# A nanobody against a Pricia tail protein

The target is a tail protein from Pricia sp., possibly a single domain of it: MSALRENAITLLESAVVDLQNADPKTTVFTVPTGKTMVVTHVVIRSPSGSLAGGTDFDIGSGANADTWRQTISLTSMTAVTDYMVIPSIAATPVKYTLEAAAAAFGIKPITGATADVTATMDVFGYLF

The starting nanobody, numbered sequentially like the target, was: QVQLVESGGGLVQAGGSLRLSCAASGFTVINYDIYWYRQAPGKEREWVAAIEPVAGYTEYADSVKGRFTISRDNAKNTVYLQMNSLKPEDTAVYYCYVVLDQKYWGQGTQVTVSA

In silico complex, binder last:
């Protein structure tokens, strides 16, 4: 976390996430006590293998990980050098929702990769 | 060194109950998603339950909702799976699982539910 300002956009956390065909969410970042989070974008990088078959992922908090982005396809990430930047985009219509203290922000495979594969997920944004 | 050790499995009649334990070392369970998976003979490993970091919200596979409860004891660094109203189709090896820098699985504990 940046030492300059709490509301400066920064890399909040990186974590390894399980992207194989799993129903449960992998949490990347839990919002600290007394803070609220704005997520500006996410980077998925350094896959351990091909994400082919991964056509539907949700990103966010809550049990369904769906508070931020839904129905993200990662299937084109077939090489370990591939990465994907996932912005906060309003698409028919998607409101931006603040993440409250203790929210566990992560990624949930709805239709995940067919291979036994992980990747690194970077969460960018700021706390206030 | 990360280690997950399951215990509490056994033989039980249909309709019975068991409580599984997953003792963790090398990391603190409150800070991570902790999962239970199971694998029946001849089948692929399937997800059963999860507990979130910090607040501890829980999630369950449809096949076990209302019958199984995941919980944790942070002081003992241990996660539990309370299994009630057991059915023969719950027969499997049960594993606890965490993703840290890589995937970690416990050794598993056998649950056998007789008709």
């Amino acid at each position: 976390m940046s030492a300059l300002r709490e509301n400066a956009i920064t890399l909040l956390e990186s974590a390894v996430v399980d992207l194989q065909n799993a129903d449960p969410k992998t949490t990347v970042f839990t919002v600290p006590t007394g803070k609220t989070m704005v997520v500006t974008h996410v980077v998925i990088r350094s896959p351990s293998g091909s994400l082919a078959g991964g056509t539907d992922f949700d990103i966010g908090s809550g049990a369904n990980a769906d508070t931020w982005r839904q129905t993200i396809s990662l299937t084109s990430m077939t090489a370990v050098t591939d990465y994907m930047v996932i912005p906060s985009i309003a698409a028919t219509p998607v409101k931006y929702t603040l993440e409250a203290a203790a929210a566990a922000f992560g990624i949930k495979p709805i239709t995940g990769a067919t291979a036994d594969v992980t990747a690194t997920m970077d969460v960018f944004g700021y706390l206030f | 060194q990360v280690q997950l050790v399951e215990s509490g499995g056994g033989l039980v009649q249909a309709g019975g109950s068991l409580r599984l334990s997953c003792a963790a070392s090398g990391f603190t369970v409150i800070n991570y998603d902790i999962y239970w998976y199971r694998q029946a003979p001849g089948k692929e490993r399937e997800w059963v339950a999860a507990i979130e970091p910090v607040a501890g919200y829980t999630e369950y596979a449809d096949s076990v909702k209302g019958r199984f409860t995941i919980s944790r004891d942070n002081a003992k660094n241990t996660v539990y799976l309370q299994m009630n109203s057991l059915k023969p189709e719950d027969t499997a090896v049960y594993y606890c699982y965490v993703v840290l820098d890589q995937k970690y699985w416990g050794q598993g504990t056998q649950v056998t539910v007789s008709a």

All structures and binding effects described here were computed, and none was measured.

## CDR3 and the neighbouring loops

We begin with histidine in place of the nanobody's Val54 and asparagine in place of its Lys103. The predicted effect was negative. Histidine still rested on target Thr30, as valine had. But Lys103, in CDR3, had formed salt bridges with target Asp18 and Asp116, and asparagine offered only a hydrogen bond to Asp116. The missing charge was the likelier cause, and the starting design remained the current lead.

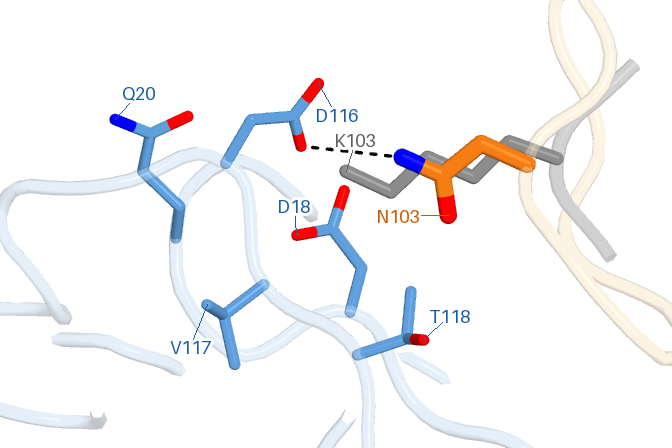
Asparagine in place of Lys103 near target Asp18, Asp116 and Thr118, with the old side chain gray, the new one orange and target residues blue. Dashes in these pictures mark polar contacts in a single prediction; the description keeps to bonds found in a majority of the models.

Next came isoleucine in place of Val99 and tyrosine in place of Asp101, both in CDR3. Predicted binding was essentially unchanged. Isoleucine extended valine's contact with target Val16 to Val17 and Asp18, while position 101 only grazed Val16 with either side chain. Neither substitution was kept.

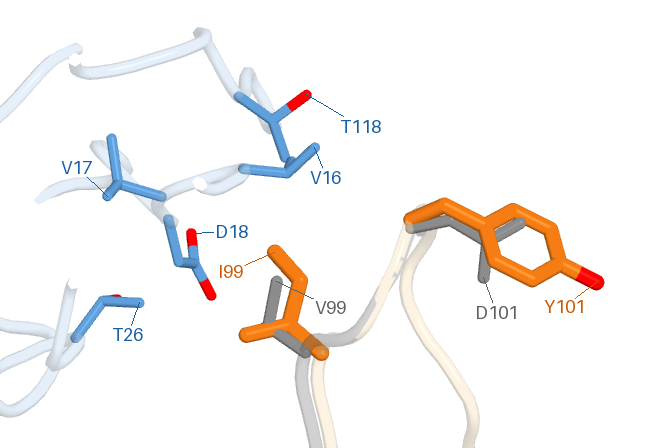
Isoleucine in place of Val99 and tyrosine in place of Asp101, with target Val16, Val17 and Asp18.

## Around target Pro24 and Thr27

Glutamate in place of Asp33, with glycine in place of Asp101, was predicted to destabilize the complex severely. No reliable binding arrangement emerged. Asp33, in CDR1, had hydrogen-bonded to both the backbone and side chain of target Thr27. An extra methylene could have spoiled that fit, although glycine might also have loosened CDR3.

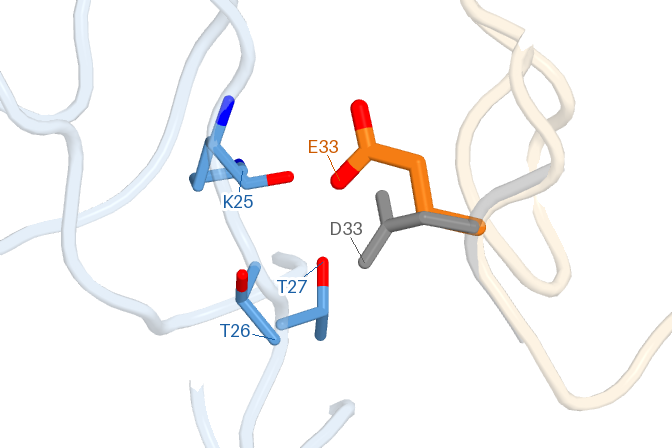
Glutamate in place of Asp33, laid onto the earlier design's pose, with target Lys25, Thr26 and Thr27.

Isoleucine in place of Tyr35 and tyrosine in place of Pro53 gave a large predicted loss, and the nanobody could not be placed with confidence. Tyr35 had lain against target Pro24 and hydrogen-bonded to the backbone of target Lys25. Pro53, in CDR2, had sat against target Thr27, where an aromatic ring may not have had room.

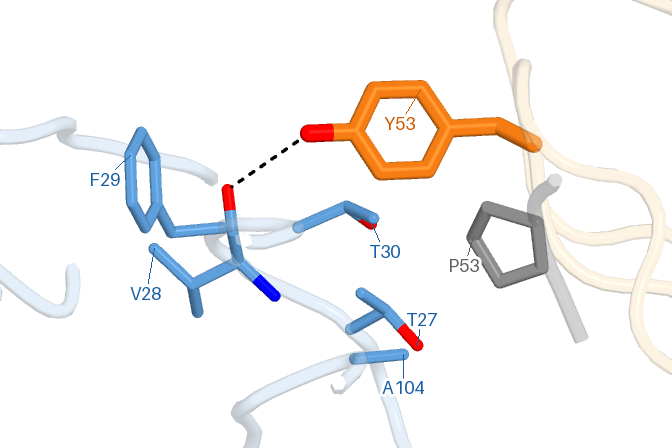
Tyrosine in place of Pro53, with target Thr27, Phe29 and Thr30.

Another design had threonine in place of Asp33 and phenylalanine in place of Tyr35. Its predicted effect was strongly negative, with no trustworthy model of the complex. Threonine lacks the carboxylate that had engaged target Thr27, and phenylalanine lacks the hydroxyl for the bond to target Lys25. Their separate costs were unknown.

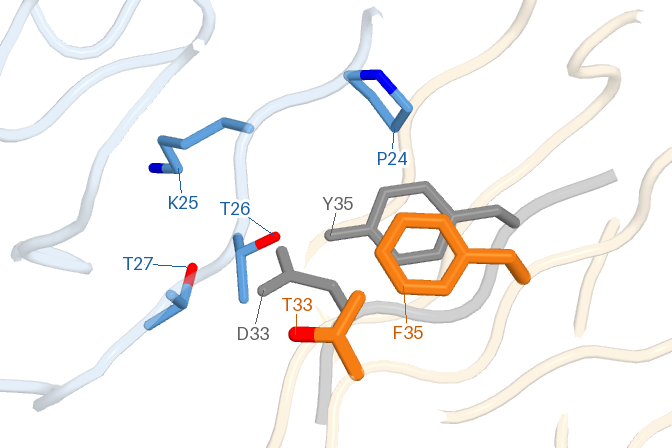
Phenylalanine in place of Tyr35 and threonine in place of Asp33, with target Pro24, Lys25 and Thr27.

Leucine in place of Tyr35, together with arginine in place of Pro53, was predicted to diminish binding sharply. Again the placement was uncertain, so there were no new contacts to interpret. Proline is compact and constrains its loop, and a long, flexible arginine may have been a poor substitute beside target Thr27. The current lead was still the starting design.

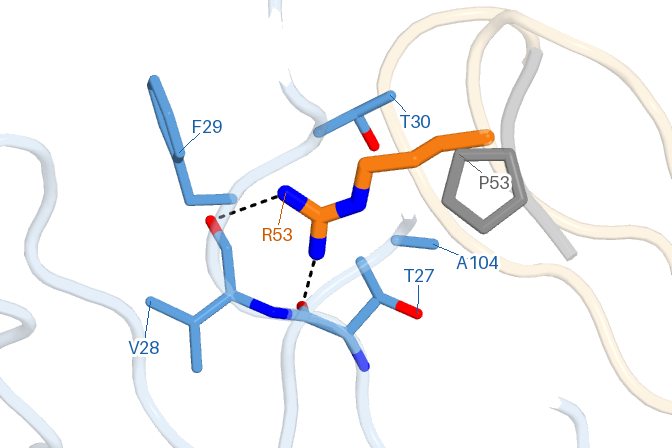
Arginine in place of Pro53, with target Thr27, Phe29 and Thr30.

## The Val16 to Asp18 strand and its surroundings

Now consider methionine in place of Ile34 and isoleucine in place of Val99. This pair was predicted to boost binding. Ile99 again spread across target Val16, Val17 and Asp18, while position 34 had no lasting target contact before or after. In the framework, Tyr37 gained a hydrogen bond to target Asp23 as Trp47 lost touch with it.

Ile99 had brought no predicted gain alongside Tyr101, so either Met34 helped indirectly or Tyr101 had masked a benefit. This design became the current lead, carrying both substitutions forward.

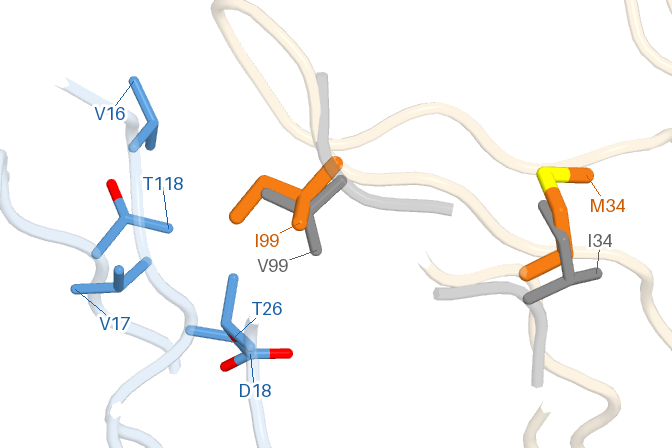
Isoleucine in place of Val99 and methionine in place of Ile34, with target Val16, Val17 and Asp18.

With histidine in place of Tyr97 and aspartate in place of Lys103, the predicted loss was large. Tyr97 had hydrogen-bonded to target Asp18, which histidine scarcely reached. Asp103 gave up lysine's salt bridges and put a negative charge beside that same aspartate, so repulsion probably contributed. Ile99 also lost part of its hold on the strand.

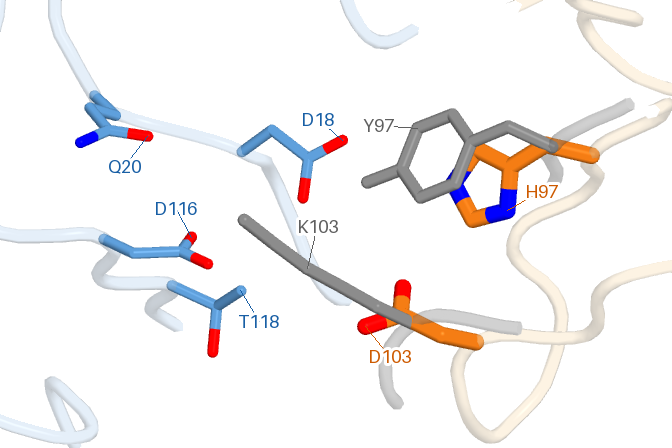
Aspartate in place of Lys103 and histidine in place of Tyr97, with target Asp18, Asp116 and Thr118.

Valine in place of Tyr35 and serine in place of Leu100 had a roughly neutral predicted effect. Valine kept the packing on target Pro24 without the hydrogen bond to target Lys25, and position 100 stayed marginal to target Val16. That bond therefore looked dispensable here, which suggested that the earlier losses involving Tyr35 owed much to the accompanying substitutions at 33 or 53. The current lead stayed as it was.

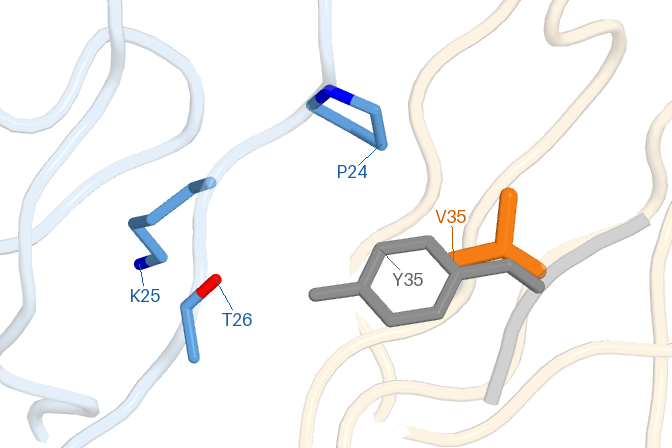
Valine in place of Tyr35, with target Pro24, Lys25 and Thr26.

Tyrosine in place of Pro53, this time with glutamine in place of Lys103, was predicted to destabilize the complex greatly. No dependable model resulted. The design removed both the proline against target Thr27 and the charge facing target Asp18 and Asp116, and either could have mattered.

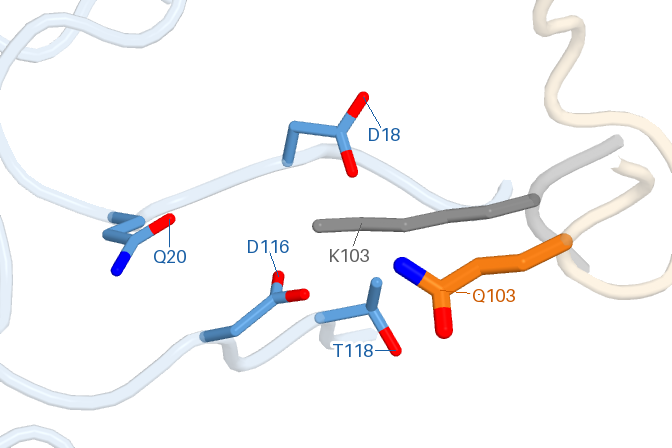
Glutamine in place of Lys103, with target Asp18, Asp116 and Thr118.

## CDR2, from target Lys25 to Ala102

Turning to CDR2, tyrosine in place of Ala55 and proline in place of Thr58 produced a predicted gain. Alanine had hardly reached target Ala102. Tyrosine packed against both Ala102 and Thr30 and hydrogen-bonded to the backbone and side chain of target Thr33. A ring tipped with a hydroxyl plausibly suited this partly polar surface.

Position 58 had no steady target contact in either form, though proline may have stiffened the loop. Both substitutions entered the current lead.

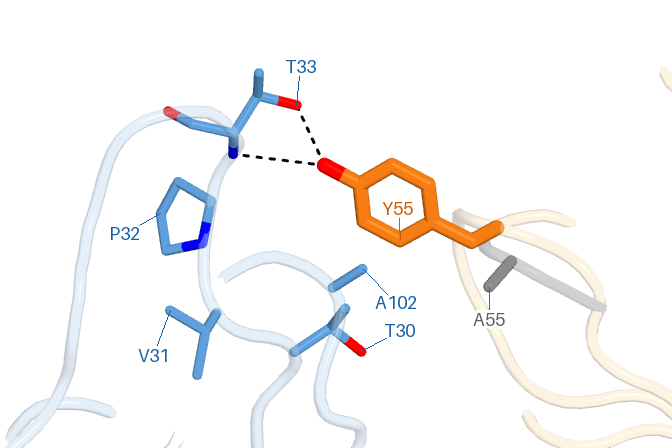
Tyrosine in place of Ala55, with target Thr30, Thr33 and Ala102.

For tyrosine in place of Glu52 and isoleucine in place of Leu100, the predicted effect was strongly negative. Glu52 had formed a salt bridge with target Lys25 and touched target Ala104, whereas tyrosine merely leaned on the lysine. Position 100 remained peripheral, so the lost charge pairing was the likelier explanation. A new salt bridge from nanobody Glu59 to target Lys108 apparently did not compensate.

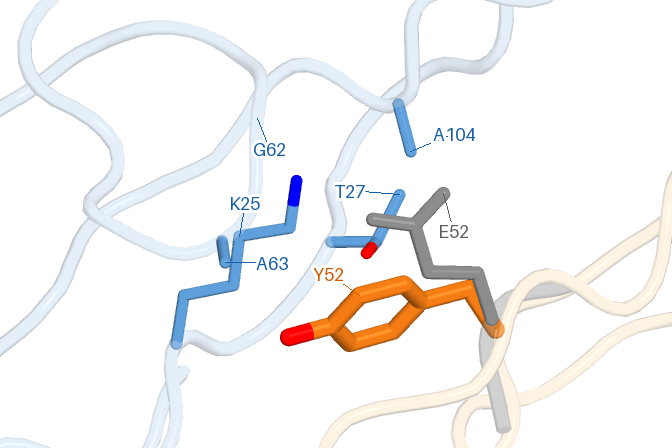
Tyrosine in place of Glu52, with target Lys25, Thr27 and Ala104.

## The target's aspartates and threonines

Serine in place of Tyr57 and arginine in place of Tyr97 were predicted to stabilize the complex. Tyr57 had only brushed target Ala102, and serine made no steady contact. Arg97 exchanged tyrosine's hydrogen bond to target Asp18 for salt bridges with Asp18 and Asp23. A long, positive side chain among these acids was the probable source of the gain, although it was not tested alone. The current lead took on both substitutions.

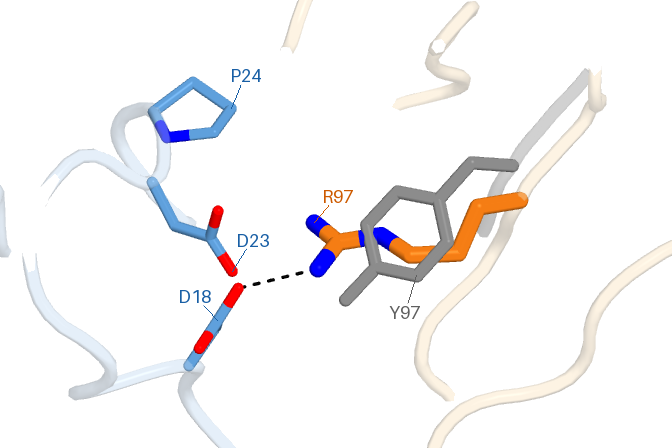
Arginine in place of Tyr97, with target Asp18, Asp23 and Pro24.

Asparagine in place of Asp33, with valine in place of Ile99, brought a large predicted loss. Asparagine kept the hydrogen bond to the backbone of target Thr27 but lost the one to its side chain. Valine retained target Val16 and let go of Asp18, and nanobody Lys103 lost a salt bridge to target Asp23. Since valine had served in the starting design, suspicion fell mainly on the neutral amide at 33.

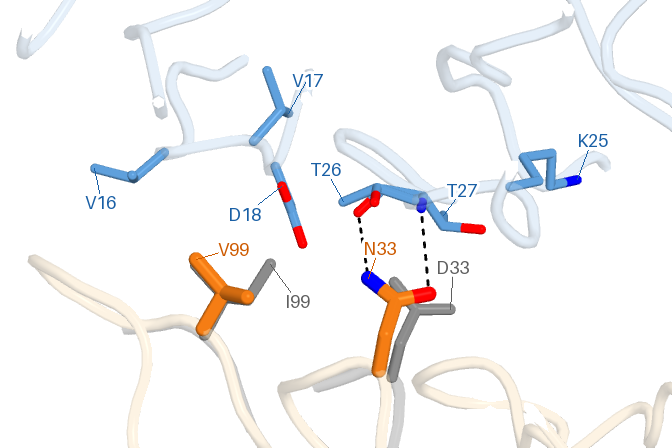
Asparagine in place of Asp33 and valine in place of Ile99, with target Val16, Asp18 and Thr27.

Lysine in place of Asp33 and tryptophan in place of Tyr55 were predicted to diminish binding greatly. Lysine left target Thr27 for Pro24 and the backbone of Lys25. Tryptophan packed on target Thr33 and Ala102, but lost tyrosine's hydrogen bond and its contact with target Thr30. Arg97 also lost its salt bridge to target Asp23. Both substitutions disturbed contacts, so neither could be singled out.

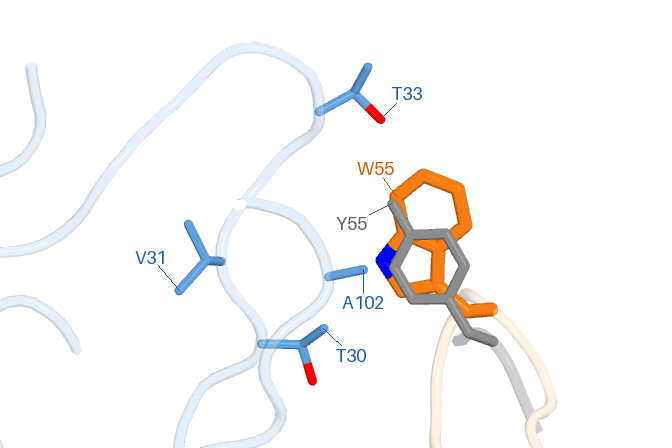
Tryptophan in place of Tyr55, with target Thr30, Thr33 and Ala102.

## What this target wants from a binder

The best design carried Met34, Tyr55, Ser57, Pro58, Arg97 and Ile99. It had a confidently modelled interface and a large predicted gain over the start.

Its sequence was: QVQLVESGGGLVQAGGSLRLSCAASGFTVINYDMYWYRQAPGKEREWVAAIEPVYGSPEYADSVKGRFTISRDNAKNTVYLQMNSLKPEDTAVYYCRVILDQKYWGQGTQVTVSA

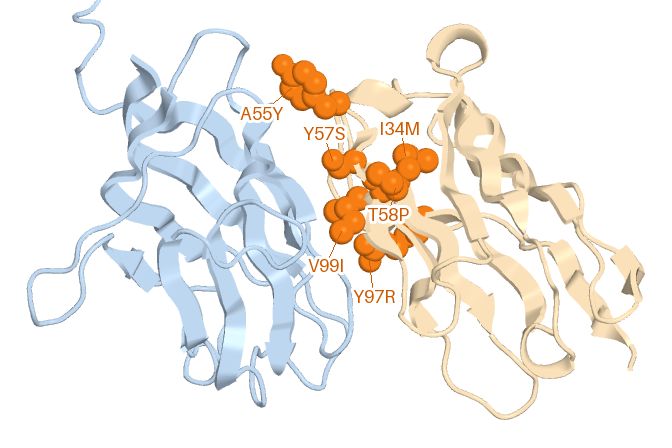
The final complex, with the target pale blue, the nanobody pale orange and side chains that differ from the start as orange spheres.

Substitutions came in pairs, so lessons about single positions remain inferences. The predictions favored matching the target's charges: Arg97 and Lys103 against the acidic patch of Asp18, Asp23 and Asp116, and Glu52 against target Lys25. At target Thr27 they favored a short carboxylate, Asp33, alongside the compact Pro53.

Around those positions, they favored Tyr55 for its packing and its hydrogen bond to target Thr33, and an aliphatic side chain at 99 over target Val16. Target Pro24 was covered by Tyr35, Tyr37 and Trp47, with valine also tolerated at 35. Positions 100 and 101 contributed little direct contact.

The predictions argued against neutralizing or reversing the charge at 103, removing the acid at 52, or putting a large side chain at 53. They also disfavored replacing Asp33, even with relatives as close as glutamate or asparagine.